Student: The target is a Uma2 family endonuclease from Cytophagales: METLVAPLLSDYEADRRKPMPSKNHAFIQMRISGTLFSCYASQFTILPEIRIEITGSDYTPDICIYPLIPFDSRHDEIRMTELPLTAIEILSPTQSVEELVAKFEVYFGAGVRSGWLVQPALQTIFLLTPDQKISVFHDELLVDPTTGIELNLSEVFQ

The starting nanobody, numbered sequentially along its chain, is: EVQLVESGGGVVQPGGSLRLSCAASGSSFETINMAWYRQAPGKQRELVALINLWDTITSADSVKGRFTISRVNAKDTVYLQMNSLRPEDTALYYCYMIAYIDGSSQNYWGQGTLVTVSS

In silico complex, binder last:
Amino acid sequence: METLVAPLLSDYEADRRKPMPSKNHAFIQMRISGTLFSCYASQFTILPEIRIEITGSDYTPDICIYPLIPFDSRHDEIRMTELPLTAIEILSPTQSVEELVAKFEVYFGAGVRSGWLVQPALQTIFLLTPDQKISVFHDELLVDPTTGIELNLSEVFQ
Amino acid sequence: EVQLVESGGGVVQPGGSLRLSCAASGSSFETINMAWYRQAPGKQRELVALINLWDTITSADSVKGRFTISRVNAKDTVYLQMNSLRPEDTALYYCYMIAYIDGSSQNYWGQGTLVTVSS
């Protein structure tokens, strides 16, 4: 009798602590990043898939919102020492909400000011803050009070 | 409530220098971004230079090497040192700030200060 073993993450997935993106995850990641860039590129720096370090562990949020940082082709960083203002996580089919909430608690403990948990199947974004307040946005304008950023969900979940 | 007051605009010859100042008044705020924008007649408002909460500077390509943004110790006053001024730098210059107050951010604009570069 052979015991089923859960699929192992590839080395790449284990290193980044998340699965490879599904089609819908990738659609939404691009649409959020593109819309935020189009609207806020003169005020904030939007970095998808950037590695950040927290207390000796690495994390790779789907999208990070930073204060405006210039592009410098001569000085690159493969790991950010500065934390984002906002971390955005898009739920993949193989992840649980509990996994993402645990990540947000780590981010908030380190000083991240807000978290966006994106649920693609429900076309909904949950805005979380360190005080455990949750704001829910569906078919309406998302407003993140910690940055003043607005996002029209119709541009994300087309 | 936070208010921004600009000063230092004026008329200068090409090649000259000016220093703009923006003072933020109010209490109990943290500055996320302070910036200078400008708007020339018939043009859209554009970012000139920005300094973020970590003192990291972003500048428009058109002013790199000529304009320098800086901030004093209290981080509630920002300066724009403008050197090697050109006629195309003629514009109304606005101070801008994103401030974080009690868990929320708010955007603030100054009234603008006019810079004219002409011979």

Tutor: Every structure and outcome here is a computed prediction, not a measurement.

Student: In the first trial, does the binder's L50P variant lose affinity?

Tutor: Yes, predicted affinity falls sharply. Leucine rests against target L68, whereas the proline variant has no reliable placement. Proline may remove that contact and distort the binder's backbone.

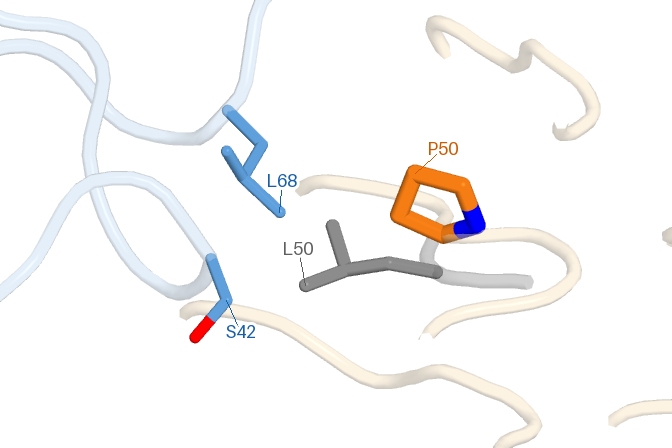
L50P near target S42 and L68, with the old side chain gray, the new one orange and target residues blue. Throughout, dashed lines are the polar contacts of just the one model drawn; the discussion ignores those that don't recur across predictions.

Student: Does S104D make the binder stick better?

Tutor: No, predicted binding is far worse. Serine only grazes target P145, yet with aspartate the binding arrangement becomes uncertain. So faint a contact doesn't explain the loss.

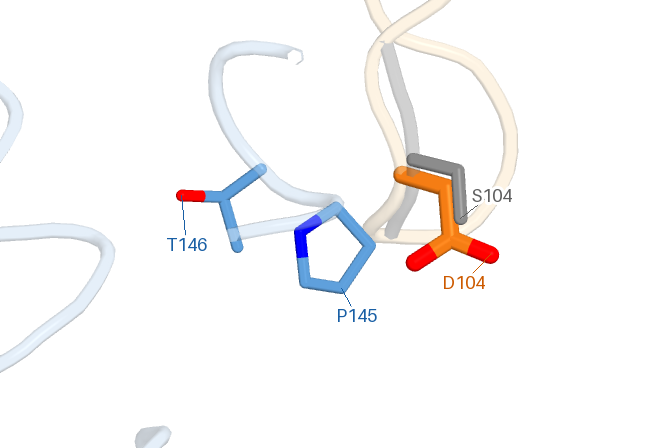
S104D beside target P145 and T146.

Student: Does Y96W hurt or help?

Tutor: It hurts predicted binding. Tyrosine hydrogen-bonds to target Q43, and the variant cannot be placed with confidence. Tryptophan's larger ring, lacking the hydroxyl, may fit poorly.

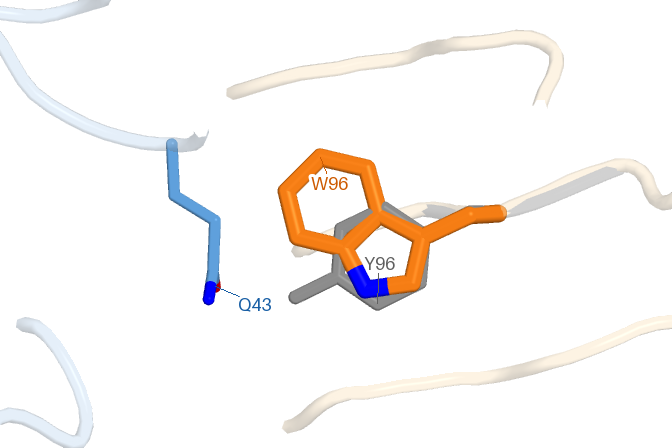
Y96W laid onto the earlier design's pose, near target Q43.

Student: Does the T56Y variant lose affinity?

Tutor: No, it gains predicted affinity and replaces the starting design as the reference. Threonine touches target P70; tyrosine also lies against target I69 and hydrogen-bonds to E82. Its ring probably covers the nonpolar patch while carrying a hydroxyl out to the acid. Binder I32 also gains contact with target P67.

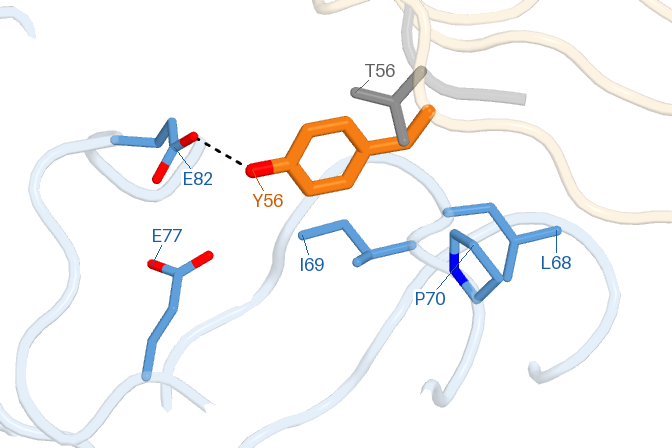
T56Y among target L68, I69, P70, E77 and E82.

Student: On that reference, does T58M improve binding?

Tutor: No, modelled binding is much weaker. Threonine sits against target L68, while the variant finds no dependable docking position. The long, unbranched methionine may be the wrong shape here.

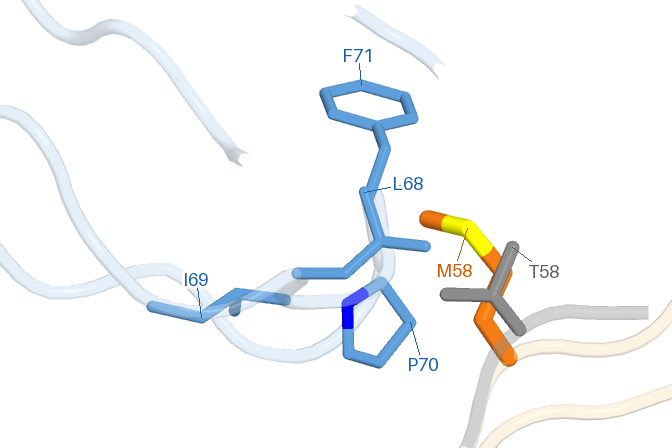
T58M beside target L68, I69, P70 and F71.

Student: Say whether N52Y hurts or helps.

Tutor: It badly hurts predicted binding. Asparagine nestles against target P67 and hydrogen-bonds to the L68 backbone; with tyrosine, no convincing complex emerges. The site seems closely matched to asparagine's size and polarity.

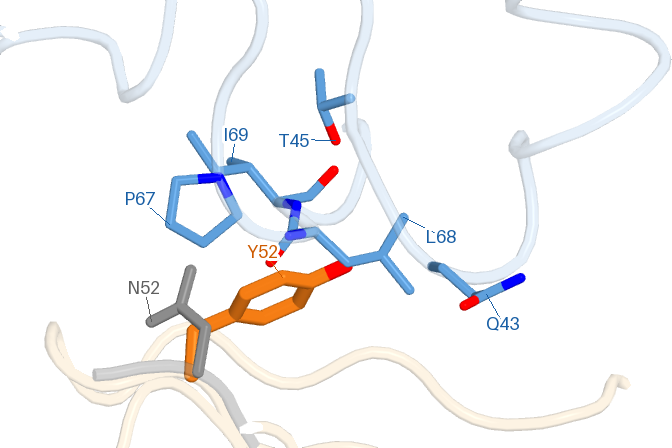
N52Y laid onto the earlier design's pose, near target Q43, P67 and L68.

Student: Do M34S and I98M together cost affinity?

Tutor: No, predicted affinity rises greatly, and both join the reference. Binder position 34 has no persistent target contact before or after, and methionine at 98 meets target F44 as isoleucine does. Binder I32 now reaches target L85, and binder N33 bonds to the target's L68 backbone, while binder Y96 loses its bond to target Q43. Flexible methionine may settle better against the aromatic ring, but neither change can be credited alone.

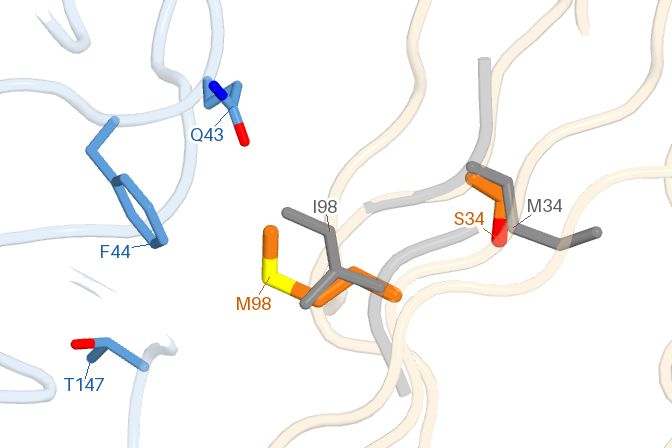
M34S and I98M, with target Q43, F44 and T147.

Student: Does S104A with S105N make the binder stick better?

Tutor: No, predicted binding is far worse. Binder S104 now rests on target P145, but alanine only brushes P145 and T146. Asparagine at 105 keeps the backbone-to-backbone bond with target P145 and touches T147 and G148, but loses serine's bond to the T146 backbone. Binder I32 also leaves target L85. Either change could be responsible.

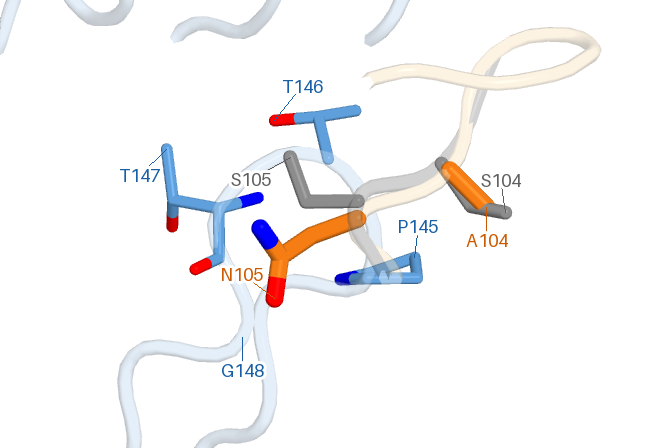
S104A and S105N along target P145, T146, T147 and G148.

Student: Does N33Q hurt or help?

Tutor: It helps predicted binding and enters the reference. Glutamine preserves asparagine's hydrogen bonds to the target backbone at Q43 and L68, and adds contact with P67. Its extra methylene plausibly fills space without sacrificing the amide.

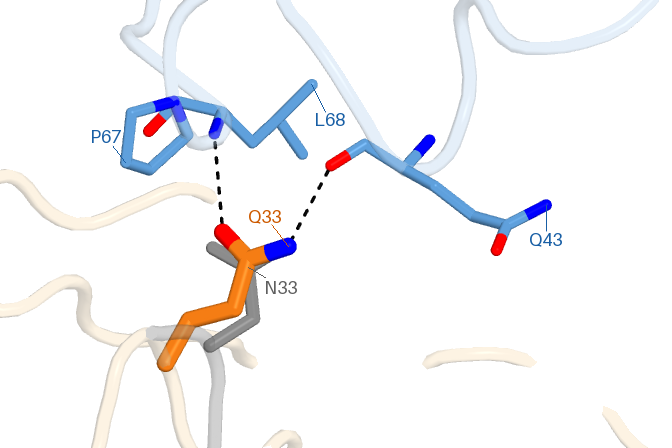
N33Q with target Q43, P67 and L68.

Student: Does the S105K variant lose affinity?

Tutor: Yes, the predicted loss is large. Lysine retains the backbone pairing with target P145 and the contact with T147, but bonds to the backbone of T147 instead of T146. Binder S104 loses target P145 and binder N52 loses target P67, although binder Y100 gains contact with target L85 and a bond to the T146 backbone. A long, charged side chain may unsettle the closely fitted loops.

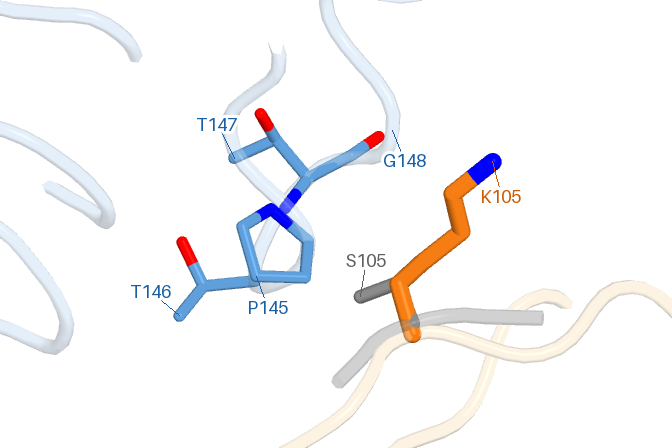
S105K along target P145, T146, T147 and G148.

Student: Do L50I and Y56A together improve binding?

Tutor: No, modelled binding weakens. Isoleucine maintains leucine's contact with target L68. Alanine keeps only target P70, giving up tyrosine's contacts with I69 and E82 and its hydrogen bonds to E77 and E82. That loss is a plausible cause, though this trial doesn't separate the changes.

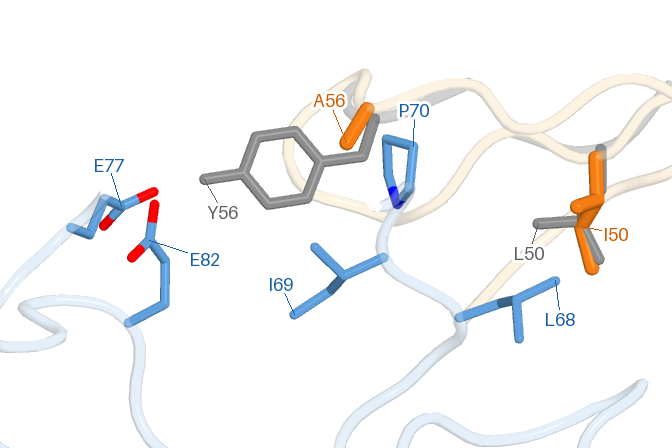
L50I and Y56A with target L68, I69, P70, E77 and E82.

Student: Say whether N52S hurts or helps.

Tutor: It severely hurts predicted binding. Serine still bonds to the target's L68 backbone but lacks asparagine's contact with P67. The hydrogen bond alone appears insufficient without the matching shape.

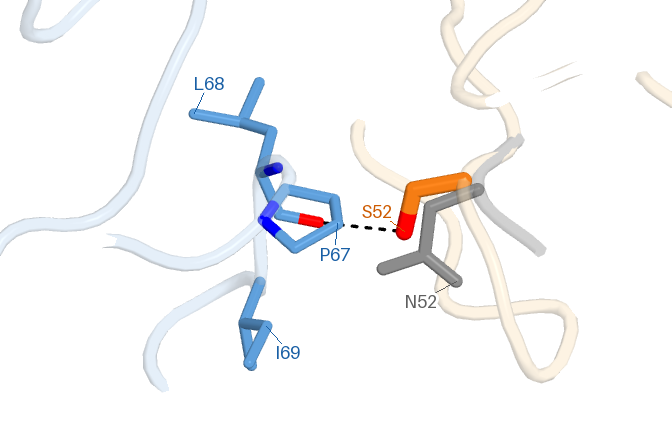
N52S beside target P67, L68 and I69.

Student: Does Y100F cost affinity?

Tutor: No, predicted affinity is about the same, and the reference keeps tyrosine. Either ring lies against target R113 and T146, suggesting that the hydroxyl contributes little. Binder W54 gains contact with target L83, without evident benefit.

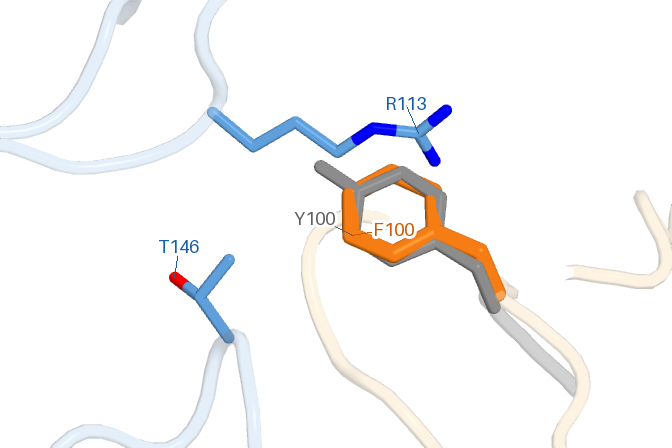
Y100F beside target R113 and T146.

Student: Does N52I make the binder stick better?

Tutor: No, binding is expected to be far worse. Asparagine's hold on target P67 and L68 gives way to an uncertain placement. Isoleucine is similar in size, but branched and without a side-chain hydrogen-bonding group, so both shape and polarity probably matter.

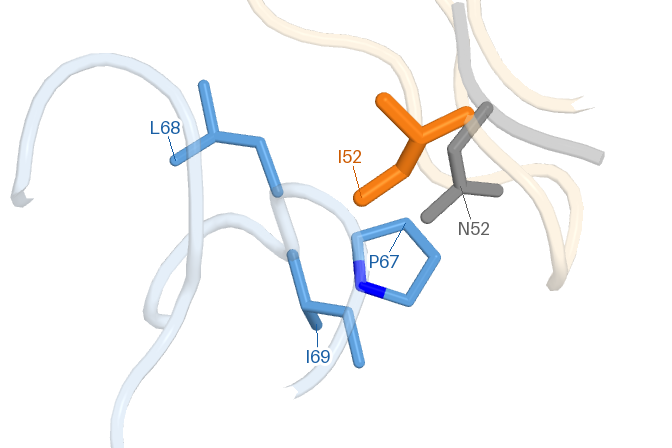
N52I laid onto the earlier design's pose, near target P67, L68 and I69.

Student: Does T58L hurt or help?

Tutor: Neither: predicted binding stays roughly level, and the reference keeps threonine. Leucine extends the contact from target L68 to I69 and P70, while binder N52 loses target P67, perhaps offsetting the gain. The contacts don't explain why leucine is tolerated when methionine, on an earlier reference, is not.

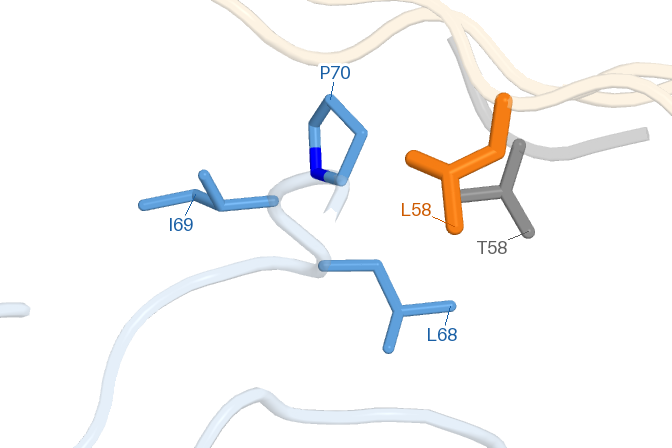
T58L beside target L68, I69 and P70.

Student: Does the M98E variant lose affinity?

Tutor: Yes, predicted affinity drops steeply. Methionine lies against target F44, whereas glutamate touches and hydrogen-bonds to Q43 instead. Binder Y96 regains its bond to target Q43, but binder S104 loses target P145, and binder S105 loses its bond to target T146. New polar bonds apparently cannot replace nonpolar cover for the aromatic ring.

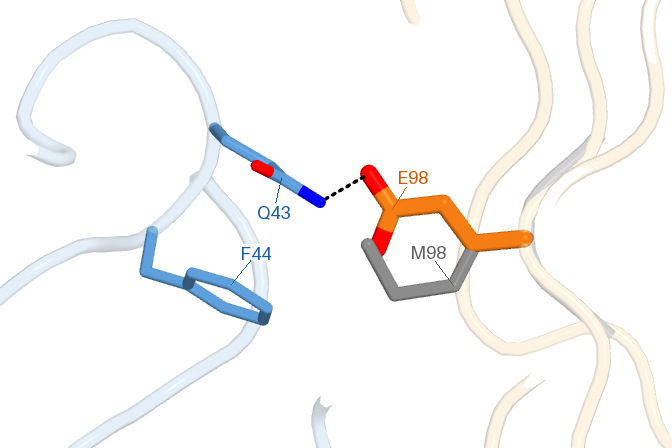
M98E beside target Q43 and F44.

Student: Which design is best overall?

Tutor: The one carrying N33Q, M34S, T56Y and I98M. It is predicted to bind far better than the start, with a confidently modelled interface: EVQLVESGGGVVQPGGSLRLSCAASGSSFETIQSAWYRQAPGKQRELVALINLWDYITSADSVKGRFTISRVNAKDTVYLQMNSLRPEDTALYYCYMMAYIDGSSQNYWGQGTLVTVSS

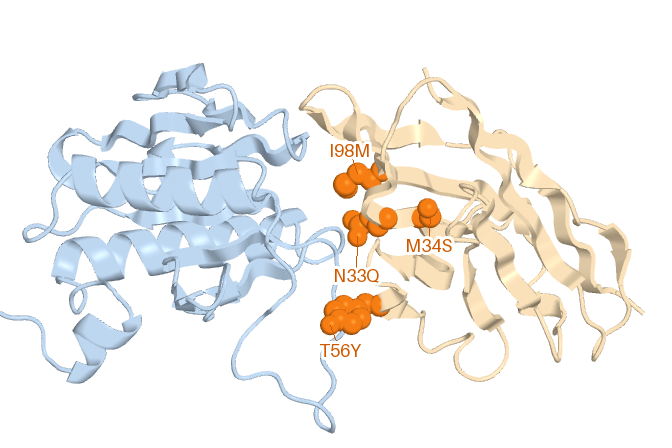
The final complex, with the target pale blue, the binder pale orange and side chains that differ from the start as orange spheres.

Student: What does this target want from a binder?

Tutor: The predictions favor nonpolar contact combined with well-placed hydrogen bonds. Along the target's P67 to P70 loop, that means binder amides of suitable length, glutamine at 33 and asparagine at 52, plus a tyrosine at 56 that reaches target E77 and E82. Target F44 appears to want a nonpolar partner at binder 98, with methionine favored in combination with serine at 34. Against the target's P145 to T147 loop, small serines at binder 104 and 105 fare best.

Binder 100 accepts tyrosine or phenylalanine, and 58 accepts threonine or leucine. Binder E30 forms a salt bridge with target R113, and binder I32, L53 and W54 gather around target P67, though no trial varies them.

In the binder, the predictions advise against proline at 50, tryptophan at 96, methionine at 58, replacing asparagine at 52, and the charged residues tried at 98, 104 and 105.